The surface this binder covers, on a BON domain-containing protein from a Caldilineaceae bacterium, is made of two helical stretches and their adjoining loops. It offers a mix of hydrophobic side chains, polar and charged groups, and exposed backbone. The binder is an 84-residue minibinder that meets it with two helices. Every structure and binding effect described here is a computed prediction, and none has been measured.

Target sequence: MRIPFLTKRFNDNALDQCVMVSLESDGLIDVTRLAIKSDNGVITIAGRTRNVFEKKRVGNVAQQGLDAAGLRFQQIVDRIVIE

Starting binder: SSAALRREYDRLFREIERLYDNYSKLFGRFFKLRAARLAAAQAGNKKLEKKVSKQIKKLEKIIKKSQKKIRKLLKKHEKVAKKL

Predicted starting complex, target first:
């Protein structure tokens, strides 16, 4: 016997907004070259950064912002290409 | 490229990593202070709200100085990388 329905585990819109706001506030990240999309708690960050330090920073800032907001998520997937 | 250029590249890389780690700590403090300011505003504690706002302004100045230092080292690191 199955439970009649499953509640949504993650608020993907809140995840996308939190990550974008956190990245915008950093001052060392060019968010205009990034795209954030969450699907069932899996947060994909794609786009381009100028160097390895900015790429690593993006993941750290997203994590810090999500933790500060107390939002649950599954994982952050880094699809960023360095140019 | 010489061994000296490679050593300078590695030195700059490590220094930039150290500065980014410190920058992450500064932003952690920044997020905490913004949360404290919001809590003070919600509680109607205008004196505390003003006090925390002053702390945020001081931290923003430190953050801006850190940003300038990181940008300088990134430029220097790029120049060395091009010579390799």
């Amino acid at each position: 016997m199955r439970i009649p329905f499953l509640t949504k585990r993650f608020n993907d819109n809140a995840l996308d907004q939190c990550v974008m706001v956190s990245l915008e506030s950093d001052g060392l990240i060019d968010v205009t070259r990034l795209a954030i999309k969450s699907d069932n708690g899996v947060i994909t960050i794609a786009g381009r950064t100028r160097n390895v330090f900015e790429k690593k920073r993006v993941g750290n800032v997203a994590q810090q912002g999500l933790d500060a907001a107390g939002l649950r998520f599954q994982q952050i997937v880094d699809r960023i290409v360095i140019e | 490229s010489s061994a000296a250029l490679r050593r300078e590249y590695d030195r700059l890389f490590r220094e930039i990593e150290r500065l980014y780690d410190n920058y992450s700590k500064l932003f952690g403090r920044f997020f905490k202070l913004r949360a404290a300011r919001l809590a003070a505003a919600q509680a109607g504690n205008k004196k505390l709200e003003k006090k925390v706002s002053k702390q945020i302004k001081k931290l923003e100045k430190i953050i801006k100085k850190s940003q300038k230092k990181i940008r300088k080292l990134l430029k220097k690191h790029e120049k060395v990388a091009k010579k390799l």

At the start, the binder's first helix runs from target Val52 and Phe53, past Leu28 and Arg57, to Ser25 and Gln64. Its second helix lies along target Asp26, Gly27 and Leu28 and also reaches Phe53. Each mutant is built on the best design so far and compared with it, and all edits are to the binder.

For binding to the target, E17K is predicted to be neutral. Glu17, on the first helix, rests against target Phe53, whereas lysine only grazes the ring. Reversing the charge and loosening this contact make little difference, which suggests that neither matters much here. Glu17 stays.

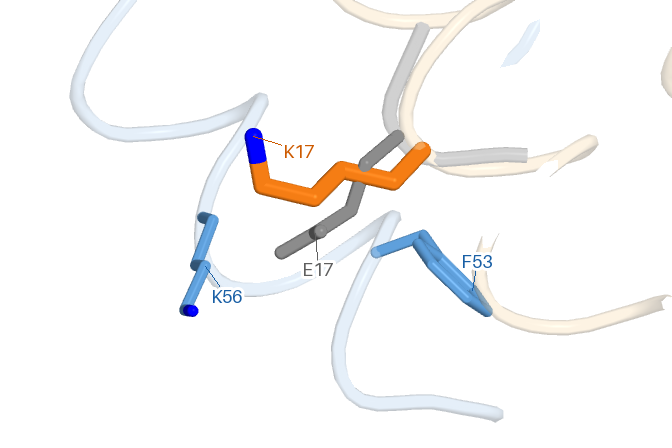
E17K, with the old side chain in gray, the new one in orange, and target Phe53 and Lys56 in blue. In every panel, a dashed line is a polar contact in that particular model; some don't hold up in repeat predictions, and the text doesn't count them.

Predicted affinity after F27D, Q67R and L74R together is sharply reduced. Beforehand, binder Phe27 lies against target Ser25 and Asp26, Gln67 hydrogen-bonds to the Asp26 backbone and touches Leu28, and Leu74 meets Phe53. The mutant cannot be placed reliably on the target, so there are no new contacts to read. Putting charges at two hydrophobic contacts, including a carboxylate beside target Asp26, is a plausible cause, but this mutant cannot separate the three edits. It is discarded.

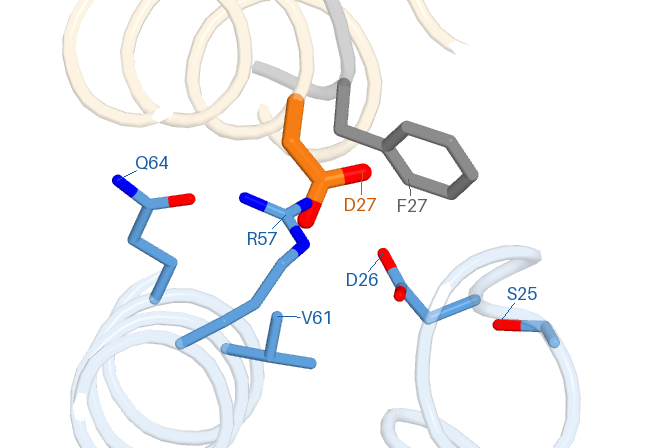
F27D, shown with target Ser25, Asp26, Arg57, Val61 and Gln64.

Q67R on its own is a predicted gain for binding. Arginine at this second-helix position keeps the hydrogen bond to the target's Asp26 backbone and the contact with Leu28, and adds packing against Gly27. Its long side chain seems well suited to lying along the loop while donating to a backbone carbonyl. Elsewhere, binder Phe31 picks up target Ala68, and binder Arg71 loses its packing with Leu28. Q67R is carried forward, and suspicion for the previous result shifts to F27D, L74R or both.

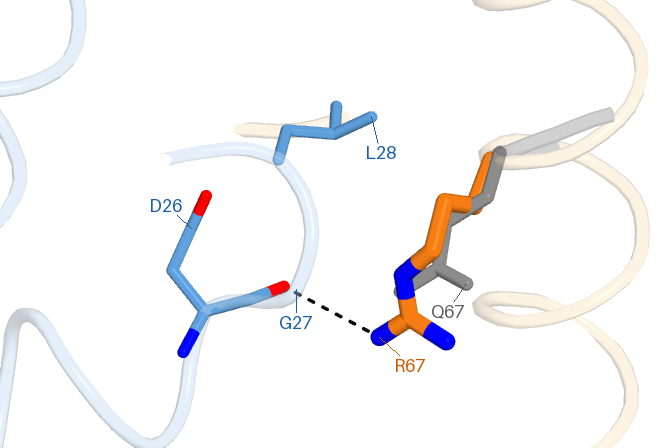
Q67R beside target Asp26, Gly27 and Leu28.

For modelled binding, the pair I16L and Y20F is beneficial. Both sit on the first helix and keep their partners: Leu16 touches target Phe53 as isoleucine does, and Phe20 takes over tyrosine's contacts with target Leu28, Phe53 and Arg57. Binder Leu74 actually slips off Phe53, so the contacts alone don't explain the gain. Dropping a hydroxyl may make the ring cheaper to bury, or leucine may fit the helix better. Both edits are kept, with the credit undivided.

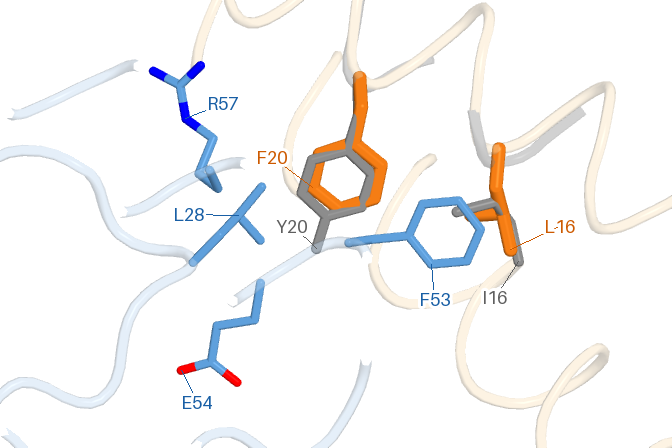
Y20F and I16L, with target Leu28, Phe53, Glu54 and Arg57.

Computed affinity falls steeply after E17P, I70V and R71H. You would not guess it from the contacts. Pro17 sits more closely against target Phe53 than glutamate does, Val70 still touches target Leu28, and His71 keeps arginine's hydrogen bond to the Gly27 backbone while adding contact with Leu28. Proline has no backbone NH and might distort the first helix within the binding face, though the shorter side chains at 70 and 71 could also be responsible. None of these is kept.

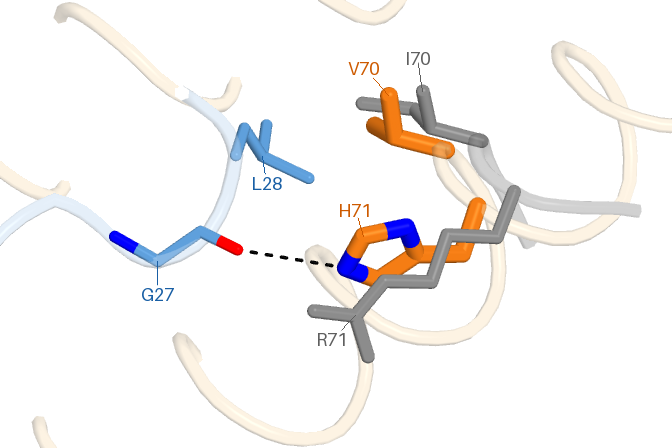
R71H and I70V next to target Gly27 and Leu28.

The combination of F13L, R67Y and E78R is a large predicted loss for binding. In the best design so far, binder Phe13 covers target Val52 and Phe53, Arg67 holds the stretch from Asp26 to Leu28, and Glu78 forms a salt bridge with target Arg50. No trustworthy bound arrangement emerges for the mutant. Chemically, it shrinks a hydrophobic side chain, replaces a flexible hydrogen-bond donor with a stiff ring, and sets a positive charge opposite Arg50. Any of those could hurt, and all three edits are dropped.

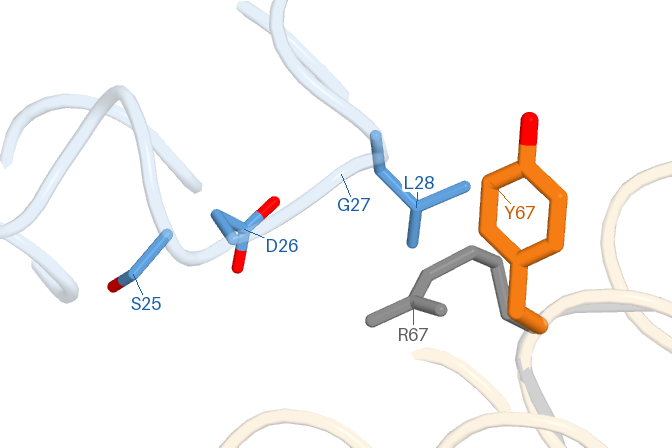
R67Y, shown with target Ser25, Asp26, Gly27 and Leu28.

For binding to the target, H77W is expected to be beneficial. His77, toward the end of the second helix, hardly reaches target Phe53, while tryptophan lies against both Phe53 and Asn51. The larger ring probably covers surface that histidine leaves open. Binder Ser24 also gains an extra hydrogen bond to target Gln64. H77W joins Q67R, I16L and Y20F in the best design so far.

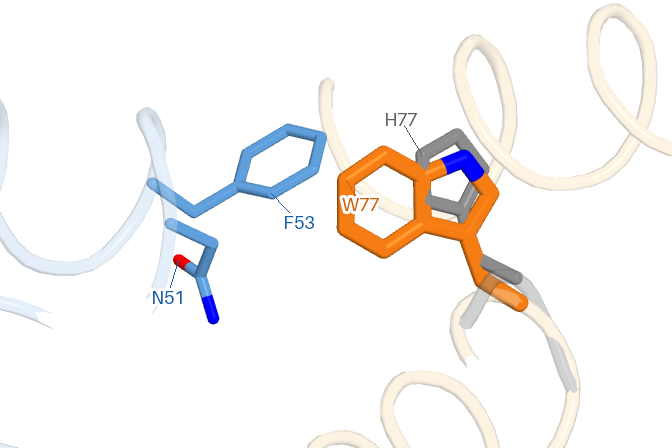
H77W beside target Asn51 and Phe53.

Predicted affinity after R67Y alone is greatly reduced. Tyrosine still lies against target Gly27 and Leu28, but arginine's hydrogen bond to the Asp26 backbone is gone. Binder Arg71 also gives up its bond to the Gly27 backbone for packing against Leu28, and the extra bond from binder Ser24 to target Gln64 disappears. The likely lesson is that covering this loop does not make up for losing hydrogen bonds to its backbone. Arg67 stays.

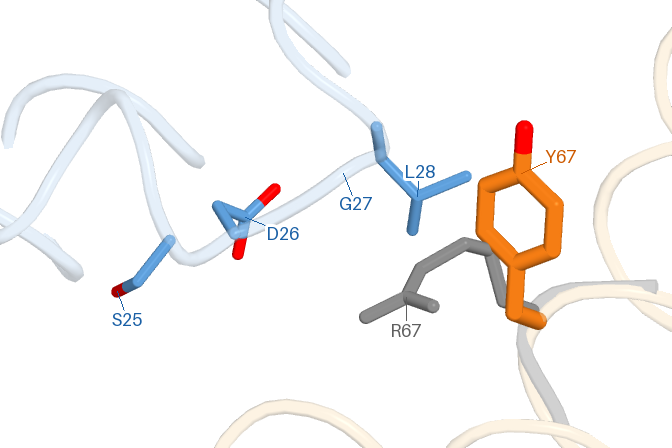
R67Y against the target stretch from Ser25 to Leu28.

L16F with F30L is a heavy loss for modelled binding. Phe16 contacts target Phe53 just as leucine does, while Leu30 gives up the faint touch that Phe30 has on target Ser25. The extra bond between binder Ser24 and target Gln64 is again missing. These modest changes don't account well for so large a drop. A bigger ring at 16 may crowd the other side chains around Phe53, but that is a guess, and neither edit is isolated or kept.

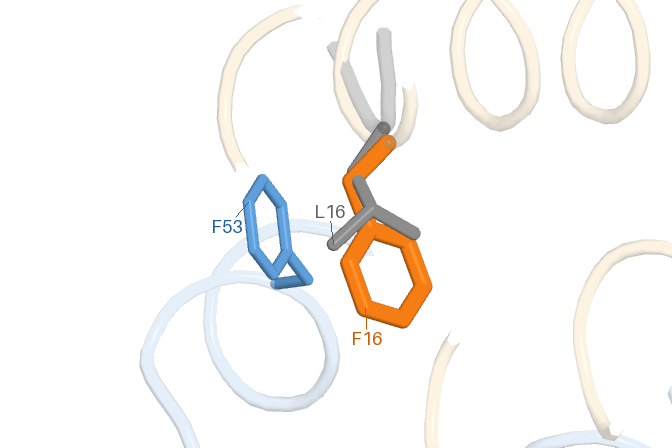
L16F next to target Phe53.

For predicted binding, F27M, L74A and E78H together are neutral. Met27 only brushes target Ser25, Asp26, Arg57 and Gln64, where phenylalanine sits against the first two. Ala74 loses leucine's light contact with target Asn51 and Phe53, and His78 loses the salt bridge to Arg50. Binder Ser24 drops its extra bond to Gln64 as well. Meanwhile, binder Glu17 settles against Phe53 and binder Arg34 hydrogen-bonds to Ser25. Either the gains offset the losses or the lost contacts are worth little. The best design so far is unchanged.

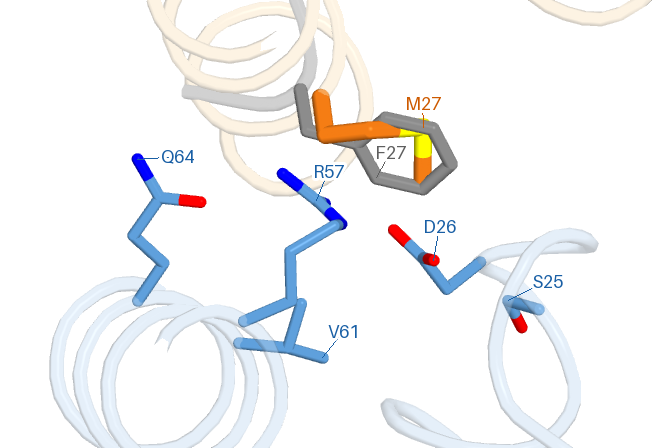
F27M among target Ser25, Asp26, Arg57, Val61 and Gln64.

Expected affinity after R67V is much lower. Valine still touches target Leu28, but it no longer reaches Gly27 and its side chain cannot hydrogen-bond to the Asp26 backbone. Binder Tyr23 rearranges, trading its own bond to that backbone for bonds to the Asp26 side chain and the Gly27 backbone. Binder Phe13 loses target Val52, and Ser24 loses its extra bond to Gln64. A large ring and a small branched residue now show the same missing bond at 67, which supports the idea that this position needs a donor able to reach the backbone. Arg67 is retained.

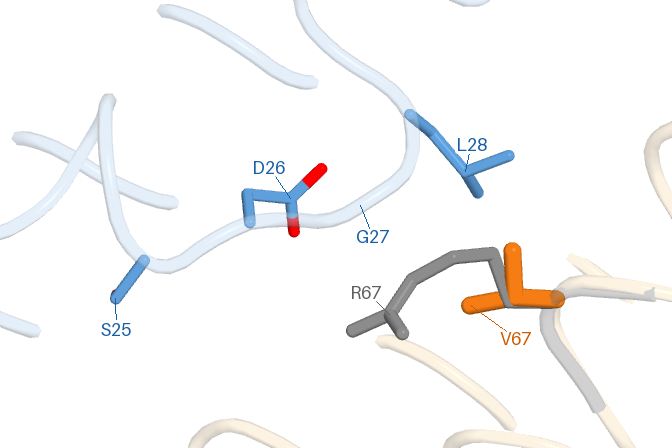
R67V, shown with target Ser25, Asp26, Gly27 and Leu28.

The set F27M, R34Q and S66P is a computed gain for binding. Met27 keeps phenylalanine's contact with target Asp26 but not Ser25. That serine now hydrogen-bonds to binder Gln34, where arginine only skims it, and also meets binder Phe30. Binder Ala35 reaches target Ala68 and Leu74 regains Phe53, while Phe13 loses Val52 and Ser24 loses its extra bond to Gln64, so those last two contacts look dispensable.

Position 66 has no lasting contact with the target as either serine or proline. Proline could alter the path of the second helix, or the benefit could come from the new arrangement around Ser25, but no single edit can take the credit. All three are carried forward.

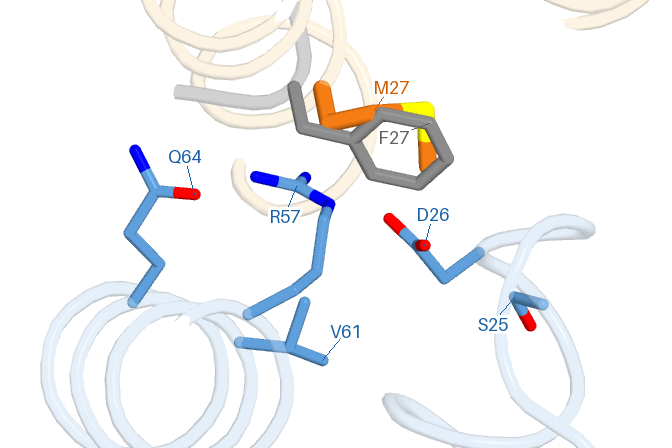
F27M, with target Ser25, Asp26, Arg57, Val61 and Gln64 around it.

For binding to the target, Y23F comes out neutral in the prediction. Removing the hydroxyl removes a hydrogen bond to the target's Asp26 backbone, but the ring stays against Leu28 and Arg57. Binder Arg67 adds a bond to the backbone of target Ser25, and Met27 comes away from Asp26. The ring may be what counts at 23, or the new Arg67 bond may compensate. Tyr23 stays.

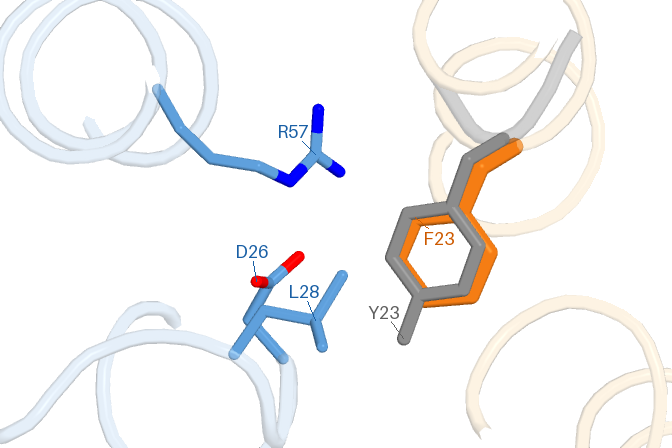
Y23F beside target Asp26, Leu28 and Arg57.

Modelled affinity after Y23W, F30W and Q34L is strongly reduced. Trp23 keeps target Leu28 and Arg57 and presses against Asp26, bonding to its side chain instead of its backbone. Trp30 has only a glancing contact with target Ser25, and Leu34 cannot make glutamine's hydrogen bond to it. Neighbors suffer too: binder Phe20 loses Leu28, Met27 loses Asp26, and Arg67 loses its bond to the Asp26 backbone. The added bulk may be pushing the binder off this stretch, although the lost bond at 34 could also contribute. The mutant is set aside.

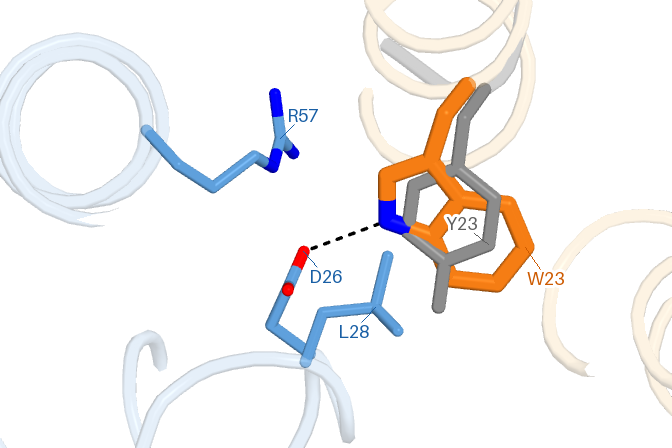
Y23W beside target Asp26, Leu28 and Arg57.

S24Q is predicted to be binding-neutral. Ser24, on the first helix, hydrogen-bonds to target Arg57. The longer glutamine bonds to target Asn60 instead and lies against Asn60 and Gln64, while the bond from the binder's backbone to Gln64 persists. This looks like an even trade of polar partners, and Ser24 is retained.

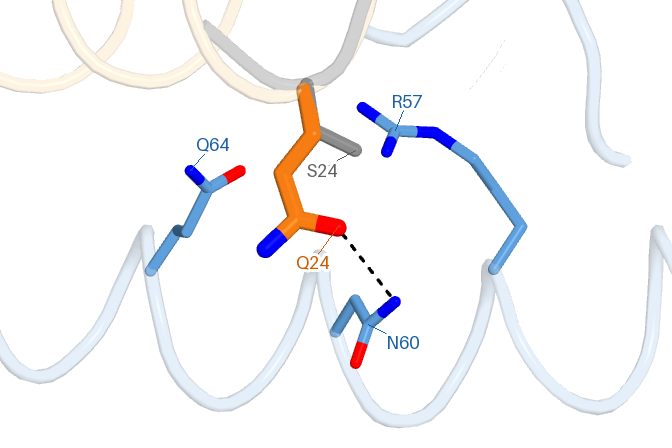
S24Q with target Arg57, Asn60 and Gln64.

For computed binding, F13H is neutral. Histidine rests against target Phe53 as phenylalanine does, so a smaller, more polar ring appears adequate at this end of the first helix. Phe13 stays.

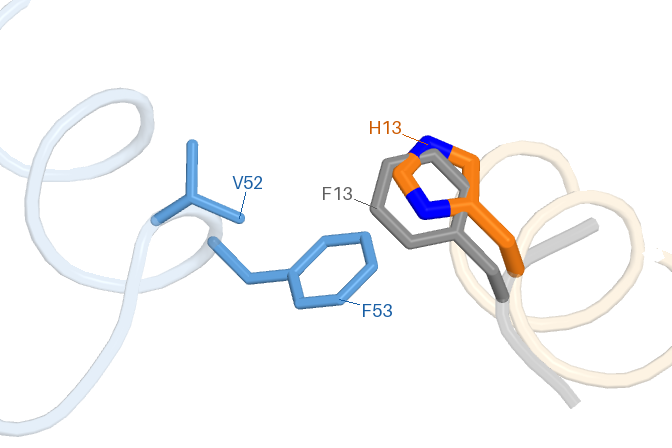
F13H next to target Val52 and Phe53.

The best design overall carries I16L, Y20F, F27M, R34Q, S66P, Q67R and H77W. It is predicted to bind far better than the starting design, and its interface is modelled with confidence.

Final binder: SSAALRREYDRLFRELERLFDNYSKLMGRFFKLQAARLAAAQAGNKKLEKKVSKQIKKLEKIIKKPRKKIRKLLKKWEKVAKKL

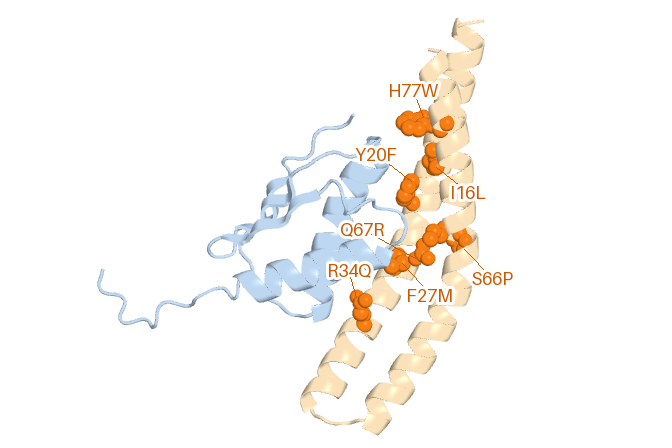
The whole final complex, with the target in pale blue, the binder in pale orange, and side chains that differ from the start as orange spheres.

For a binder to this surface, the predictions most clearly favor hydrogen bonds to the target backbone at Asp26 and Gly27, with packing around Leu28. Arginine is the best residue tried at binder position 67, supported by Arg71, a hydrophobic Ile70, and tyrosine or phenylalanine at 23. They also favor hydrophobic cover for target Phe53, supplied by binder Leu16, Phe20 and a large ring at 77, where tryptophan helps by itself. Around target Ser25 and Asp26, the favored arrangement is binder Met27, Phe30 and a hydrogen-bonding Gln34, though that evidence comes only from combined edits. There is more freedom at binder positions 13, 17 and 24, which accept histidine, lysine and glutamine respectively.

The predictions argue most directly against side chains at 67 that give up the backbone bond, as tyrosine and valine do. Less certainly, because these edits come in groups, they disfavor aspartate at 27, arginine at 74 or 78, proline at 17, and extra bulk at 16, 23 and 30.